# Minibinder variants against a Paenibacillus phospholipase C/D domain-containing protein

The target is a phospholipase C/D domain-containing protein from Paenibacillus.

Target sequence: MPWPMVHFSVATRLLSNPSSEFLLGSLAPDSIHVRTNERIEKAKTHLMLEEGKFATDEDLKSFFEYNKHLAFSNSRFMQYLCGYIAHVYADREWTFDIYPEYELHPNGRSIYTQDVTKFEFLILRNKPETRELLSKLEAGKAFELGGLLEQEVYQYREEKIRFIKNLENEPLSDSSILTMYKLEGFINTTALGLRRLFMEWDVFSKLEEARNFS

Starting binder sequence: DDDDDDDDFLDFDVDDINFDDMSSEDRRELWRILYEARGDIIPALFFFDDDDDDSDDDDAERREAIREILRNGNFSPQQRQALQDILRRSQ

In silico complex, binder last:
Amino acid sequence: MPWPMVHFSVATRLLSNPSSEFLLGSLAPDSIHVRTNERIEKAKTHLMLEEGKFATDEDLKSFFEYNKHLAFSNSRFMQYLCGYIAHVYADREWTFDIYPEYELHPNGRSIYTQDVTKFEFLILRNKPETRELLSKLEAGKAFELGGLLEQEVYQYREEKIRFIKNLENEPLSDSSILTMYKLEGFINTTALGLRRLFMEWDVFSKLEEARNFS
Amino acid sequence: DDDDDDDDFLDFDVDDINFDDMSSEDRRELWRILYEARGDIIPALFFFDDDDDDSDDDDAERREAIREILRNGNFSPQQRQALQDILRRSQ
């Protein structure tokens, strides 16, 4: 499952200037870890139906449609909702594009954790625009969505910002399997898929142009 | 002395599969086939990073779950052929 800097990289590839609420929404589904580590609870915040299936594009559309009344009346919520959907979409795509390399690899779990942790720091260091994303993330308003409370999202945000700001958390060794080339390919493909979905739902231009928070 | 179902599907014993030699491409295709046949296994594997325990038995549990799906799975003829090719390459 991709970590926060990958989700933010998808956001900056999808949108020229992602809003604070879009960024916070793209963090939010993992905020369940503030409450519990139970896998069934994580599946619920990631919109997985009781049949053990990732959310399809139609499931994501249904989730958007269920919330669209509030989204069209509150531009901050529109941004947060679409960021939330972008996270769930990216998690699904990651599971089939990046993760299989690790699943059957010897010591795949510890190699995976080391690789994805390393790339959190590599992205922050090598993409100067990501420093301003952390400031934008701090300013974001959370909403109750996906069974998550606003406070859980804010607490999770604080934990992740603290983690990435502590350089002692960066692994000393280079990544073993994941490369920046593979990661850029994932980010590009995922952002293109999300753009297609948001254009089909007639909300992409609102995401690019919406900025009326006061 | 013959098992009726699993031996008709695969040329060899599922217990003899060498996952360590599987190529990246074959791992991705196997993963997709497993998801299509038995989606409930993937949610359990999807969230493994919630478990900070890097115990030496994690690989064994995942591999046994995959072998069980291969023994009992309901695969299309196209999936069966793809699985046989993948598994033969991984001996």

All structures, and all judgments of a mutation's effect on binding, are computed rather than measured.

## Pro43→Val

Pro43→Val is predicted to bind better than the starting design and becomes the parent sequence. In binder helix 2, proline touches target Gly52, while valine also reaches Met48 and Phe54. The branched side chain probably fills this nonpolar patch more fully. Binder Phe46 also gains contact with target Trp94 and Tyr99.

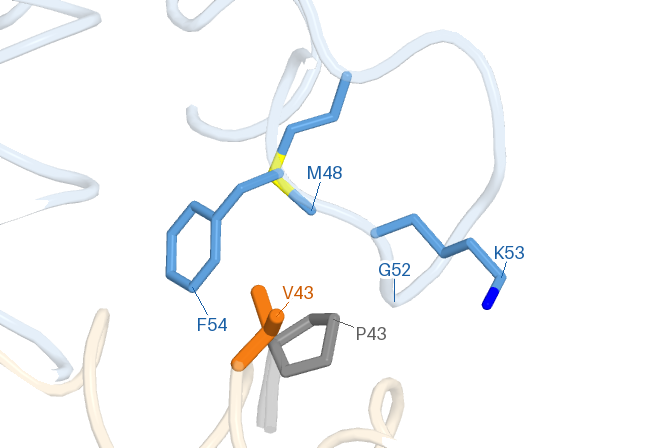
Pro43→Val, with the old side chain gray, the new one orange, and target Met48, Gly52, Lys53 and Phe54 blue. The close-ups each come from a single predicted structure, whose polar contacts are dashed; only those that persist from model to model count as bonds in the text.

## Arg32→His, Phe47→Tyr

Arg32→His with Phe47→Tyr is predicted to bind far worse, so the parent sequence stays. In helix 1, His32 keeps arginine's contact with target Phe96. In helix 2, Tyr47 hydrogen-bonds to target His46 and Asp91 but loses phenylalanine's packing against Lys42 and Ala43. The hydroxyl may fit poorly here, though either mutation could be responsible.

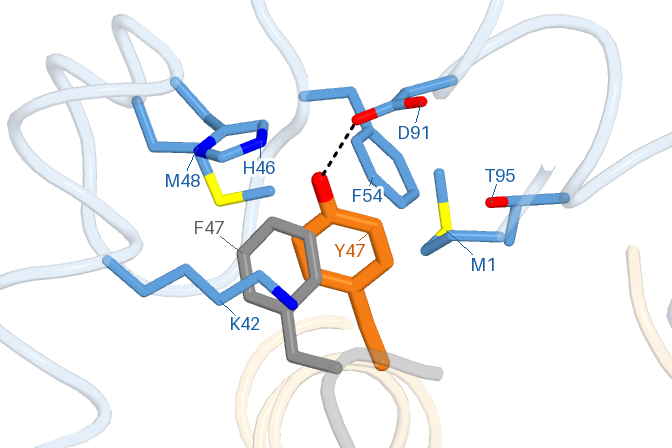
Phe47→Tyr among target Met1, Lys42, His46, Met48, Phe54 and Asp91.

## Asp53→Arg

Asp53→Arg leaves predicted binding about the same and is not kept. This binder loop aspartate has no stable partner, and arginine only grazes target Asn37, which may explain why reversing the charge matters so little.

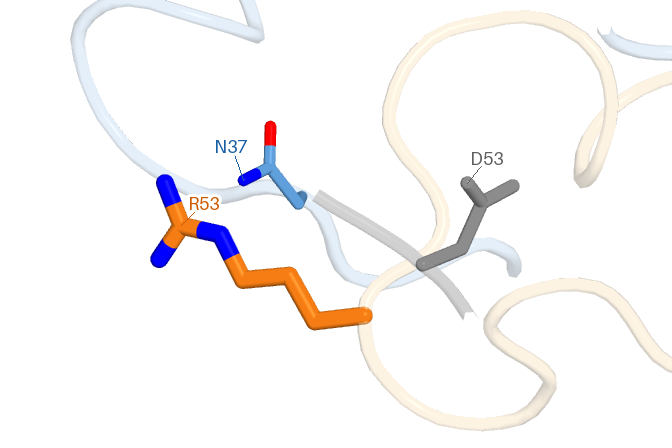
Asp53→Arg near target Asn37, with the old binder overlaid on the new pose.

## Leu30→Glu, Asp40→His, Leu45→Arg, Arg62→Ser

This variant is predicted to bind far worse and is discarded. It cannot be placed reliably on the target, so its contacts are unknown. In the parent sequence, Leu30 rests on target Leu104, Leu45 rests on target Glu103, and Asp40 skims target Gly52. Binder Arg62, in helix 3, forms a salt bridge with target Glu103. Charging both leucine positions and removing that bridge could each be costly.

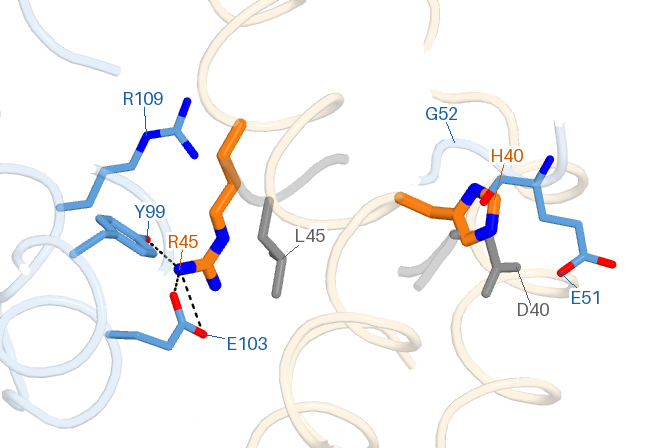
Leu45→Arg and Asp40→His with target Glu51, Gly52, Tyr99, Glu103 and Arg109.

## Phe47→Glu, Asp59→Tyr

With Phe47→Glu and Asp59→Tyr, the design is predicted to bind worse, and neither is kept. Binder Phe47 lies against target Met1, Lys42, Ala43, His46, Met48 and Phe54, whereas Glu47 makes only a backbone hydrogen bond to Met1. In helix 3, Tyr59 trades hydrogen bonds to the target backbone at Asn107 and Gly108 for packing against His105 and Pro106. Losing the enclosed ring at 47 seems the likelier cost.

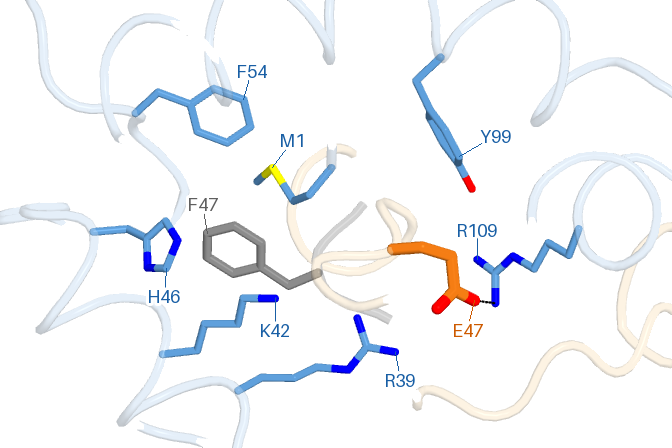
Phe47→Glu with target Met1, Lys42, His46 and Phe54.

## Phe19→Met, Asp59→Gln

Phe19→Met with Asp59→Gln is predicted to bind worse and is dropped. In a binder loop, Met19 touches target Leu104 as phenylalanine does. Gln59 hydrogen-bonds to the target backbone at His105 instead of Asn107 and Gly108, and binder Arg62 loses its hydrogen bond to target Tyr99. These exchanges do not clearly explain the decline.

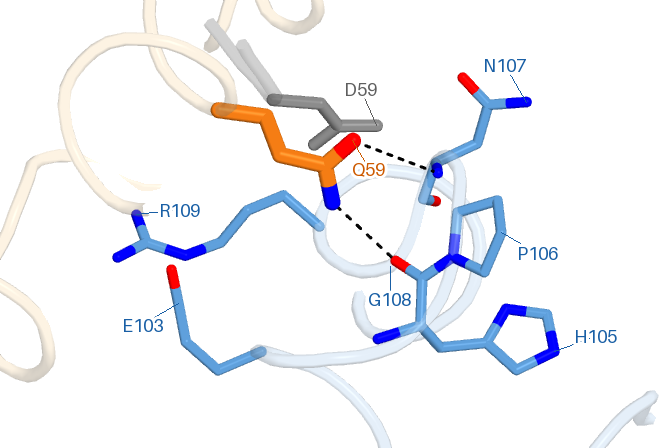
Asp59→Gln beside target His105, Pro106, Asn107 and Gly108.

## Asp53→Gln

Asp53→Gln is predicted to bind about as well as the parent sequence, which stays. Neither side chain makes lasting contact with the target, consistent with an exposed, tolerant position.

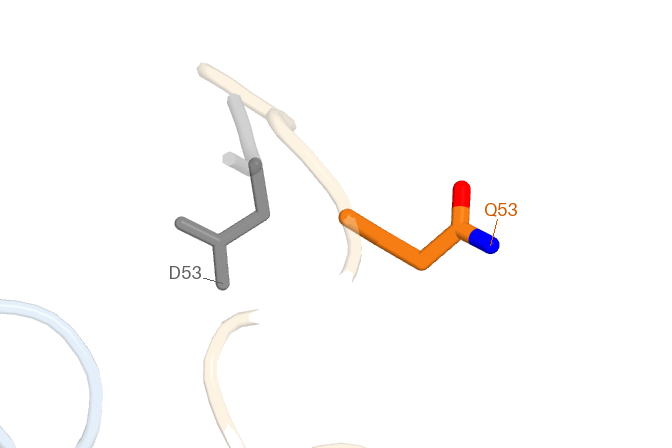
Asp53→Gln, with the old binder overlaid on the new pose and no target residue near enough to draw.

## Asp49→Ala, Asp50→Glu, Asp53→Glu, Asp59→Tyr

This variant is predicted to bind better and becomes the parent sequence. The binder shifts on the target. In helix 2, the previously unengaged position 49 now sets alanine against target Tyr99 and Arg109. Where binder Asp50 only brushes target Arg109, the longer Glu50 hydrogen-bonds to target Trp3 and contacts Tyr112. Binder Glu53 remains free.

Binder Tyr59 leaves target Asn107 and Gly108 to lie along Leu104, His105 and Pro106, hydrogen-bonding to the Leu104 backbone. No mutation can be credited alone, but tyrosine's presence here suggests that Phe47→Glu drove the earlier loss.

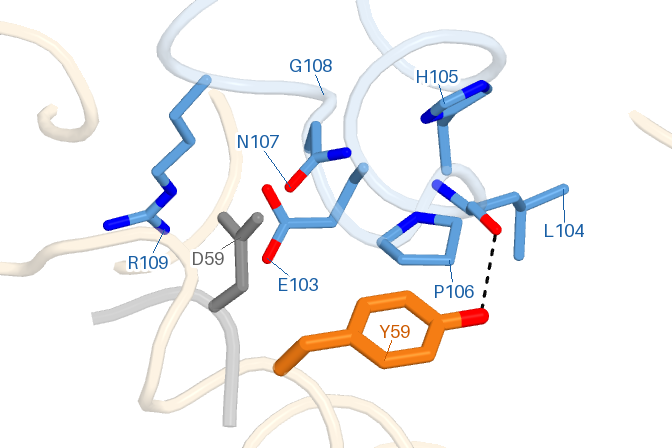
Asp59→Tyr along target Leu104, His105, Pro106, Asn107 and Gly108.

## Phe48→Val, Glu50→Asn, Asp52→Tyr, Arg62→Ala

The combination is predicted to bind far worse and is set aside. Binder Tyr52 loses aspartate's salt bridges to target Arg39 and Arg109, and Ala62 loses the bridge to target Glu103. Binder position 48 moves from target Arg39 and Lys42 to Arg109, while Asn50 hydrogen-bonds to target Met1 and Tyr112 instead of Trp3. Lost charge pairing is a plausible cause.

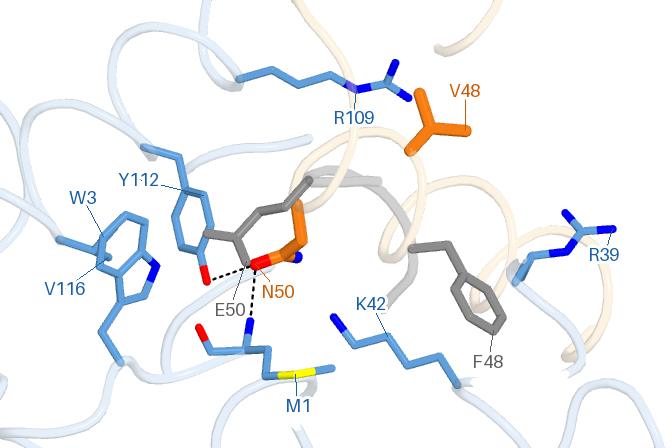
Glu50→Asn and Phe48→Val with target Met1, Trp3, Arg39, Lys42, Arg109 and Tyr112.

## Phe48→Asp

Predicted binding is essentially unchanged by Phe48→Asp, which is not carried forward. The ring's packing against target Arg39 and Lys42 gives way to a salt bridge with Arg39. On this basic surface, one interaction may compensate for the other.

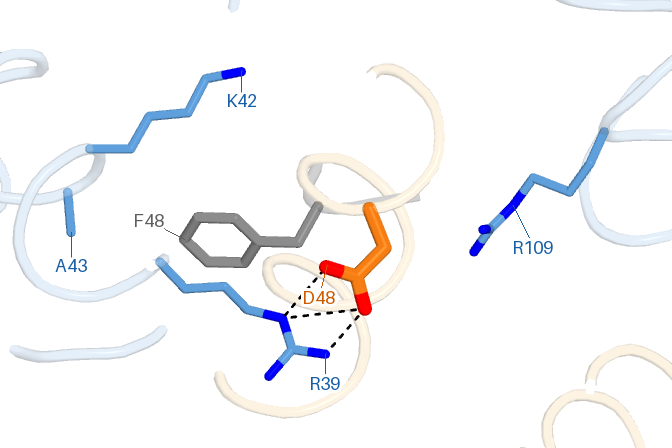
Phe48→Asp near target Arg39, Lys42, Ala43 and Arg109.

## Arg32→Phe, Glu50→Tyr

Arg32→Phe with Glu50→Tyr is predicted to bind far worse, and the parent sequence stands. Binder Phe32 still touches target Phe96 but cannot replace arginine's salt bridge to Glu93. Binder Tyr50 loses target Trp3 and Tyr112 without finding a stable partner. Either lost polar interaction could contribute.

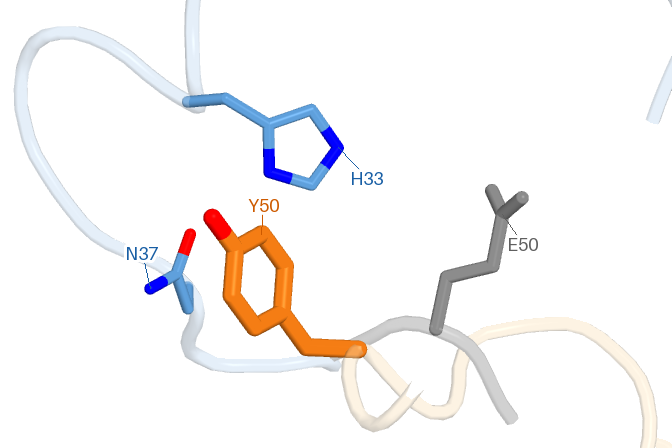
Glu50→Tyr with target His33 and Asn37, the old binder overlaid on the new pose.

## Arg27→Lys, Trp31→Phe, Phe46→Tyr, Phe48→Gly

This variant is predicted to bind better and takes over as the parent sequence. In helix 1, Lys27 packs against target Glu101 and Leu104, which arginine only grazes, and forms a salt bridge with Glu101. The smaller ring at binder 31 keeps target Pro100 and exchanges Leu104 for Tyr99 and Glu103.

In helix 2, Tyr46 keeps target Thr95 and Tyr99, gains Trp94 and leaves Pro100 and Glu103. Binder Gly48 gives up side-chain packing but hydrogen-bonds through its backbone to target Arg109. The gain may reflect a better overall seating of both helices.

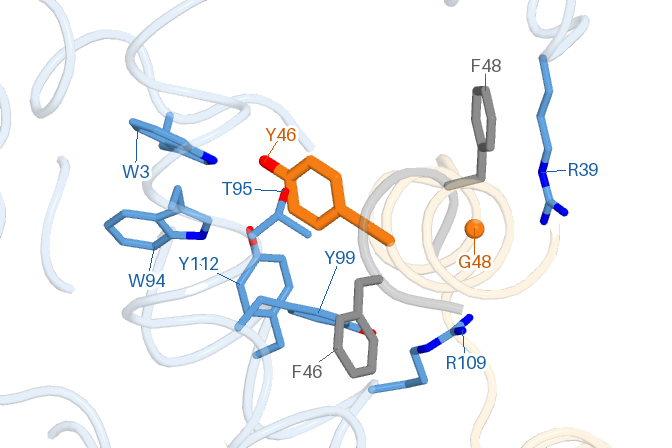
Phe46→Tyr and Phe48→Gly with target Arg39, Trp94, Thr95, Tyr99 and Arg109.

## Phe19→Val, Tyr35→Thr, Tyr46→Asn, Phe47→Asp

With these mutations the design is predicted to bind far worse, and none is kept. The pose changes, and binder Val19 scarcely reaches target Leu104. In helix 1, Thr35 retains target Phe96 but loses both packing and a hydrogen bond at Phe54. Binder Asn46 and Asp47 leave the target patches around Trp94 and Met48 and only skim Lys42. The smaller side chains probably cannot cover the surfaces that the rings do.

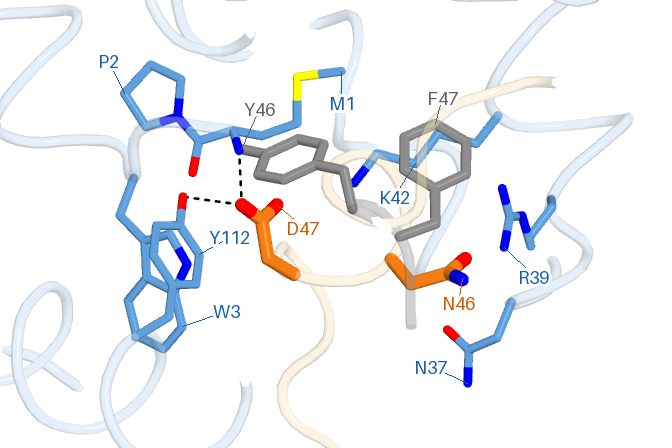
Tyr46→Asn and Phe47→Asp near target Arg39 and Lys42, with the old binder overlaid on the new pose.

## Asp20→Ser, Phe47→Trp

Asp20→Ser with Phe47→Trp is predicted to bind better, and both enter the parent sequence. Their partners are unchanged: loop residue Ser20 touches target Pro106, and Trp47 meets target Arg39, Lys42, Ala43 and Met48. Elsewhere, binder Leu45, Asp56 and Tyr59 gain hydrogen bonds. The larger ring may fill its site better, but its effect cannot be separated from serine's.

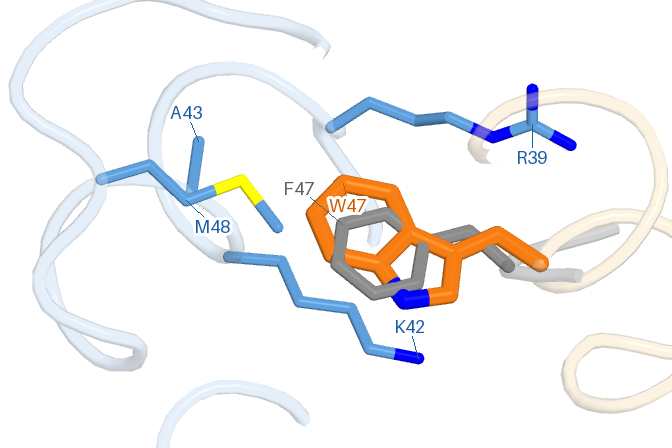
Phe47→Trp among target Arg39, Lys42, Ala43 and Met48.

## Phe19→Met, Tyr35→Phe, Ala49→Tyr, Asp51→Ala

This variant is predicted to bind far worse and is dropped. Binder Met19 keeps target Leu104, but Phe35 lacks the hydroxyl that bonds to the target Phe54 backbone. Binder Tyr49 contacts target Arg39 instead of Tyr99, Arg109 and Tyr112, perhaps because it is too large for alanine's niche. Binder Ala51 loses a salt bridge to target Lys42. Any of these changes could contribute.

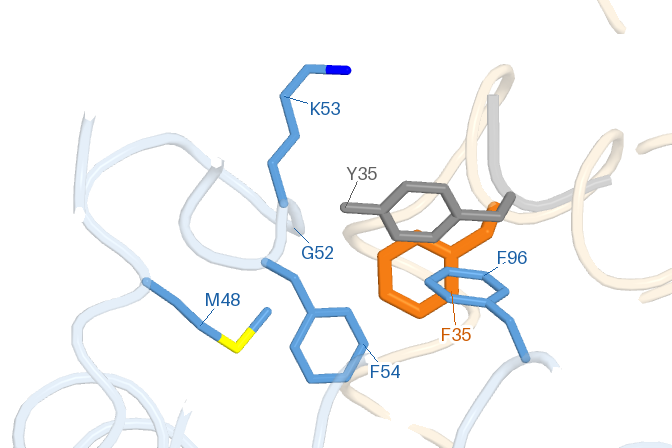
Tyr35→Phe beside target Gly52, Phe54 and Phe96.

## Gly48→Tyr, Glu50→Ile, Asp54→Gln, Asp56→Gln

The combination is predicted to bind worse, leaving the parent sequence in place. Binder Tyr48 gains packing against target Arg39, but Ile50 loses a salt bridge to target Lys42 and a hydrogen bond to Met1. Both loop glutamines disengage, removing Asp54's bridge to target Arg109 and Asp56's hydrogen bonds to target Gly108, Arg109 and Ser110. Acidic side chains appear to suit this basic region better.

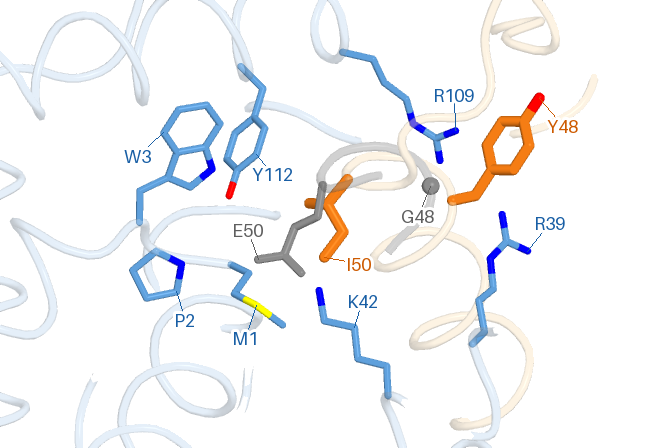
Glu50→Ile and Gly48→Tyr with target Met1, Arg39, Lys42, Arg109 and Tyr112.

## Final design

The best design comes from the Asp20→Ser, Phe47→Trp variant. It also carries Arg27→Lys, Trp31→Phe, Pro43→Val, Phe46→Tyr, Phe48→Gly, Asp49→Ala, Asp50→Glu, Asp53→Glu and Asp59→Tyr. It is predicted to bind far better than the start, with a confidently modelled interface.

Final binder sequence: DDDDDDDDFLDFDVDDINFSDMSSEDKRELFRILYEARGDIIVALYWGAEDDEDSDDDYAERREAIREILRNGNFSPQQRQALQDILRRSQ

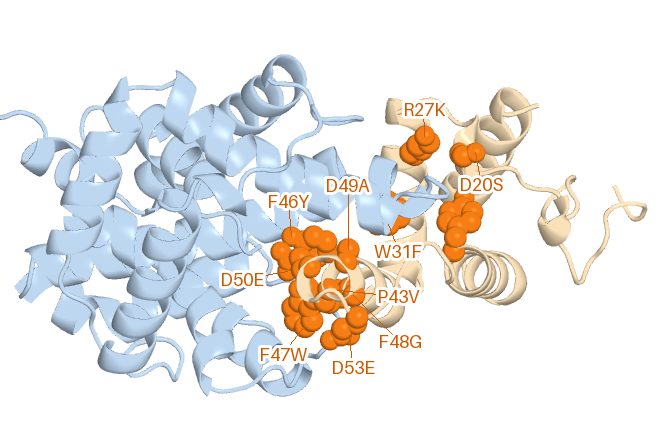
The final complex, with the target pale blue, the binder pale orange and side chains that differ from the start as orange spheres.

## What this target wants from a binder

The predictions favor a nonpolar and aromatic center: binder Val43 against target Met48 and Phe54, an aromatic ring at binder 46 beside target Trp94 and Tyr99, and tryptophan or phenylalanine at binder 47. Binder Tyr35 adds a hydrogen bond to the target Phe54 backbone, while binder Phe19, Phe31 and Tyr59 cover the target stretch from Tyr99 to Pro106. Small alanine appears to suit binder 49.

Around this center, they favor complementary charges. Binder Lys27 and Arg62 pair with target Glu101 and Glu103. Acidic binder residues at 50, 51, 54 and 56 engage target Lys42 and the region around Arg109. Binder 48 and 53 tolerate the single mutations tried.

The predictions disfavor tyrosine or an acid at binder 47, small replacements for the central rings, bulk at 49, and removal of charged side chains at 32, 50 or 62. These warnings are inferred from combined mutations, and Pro43→Val is the only predicted gain traced to a single change.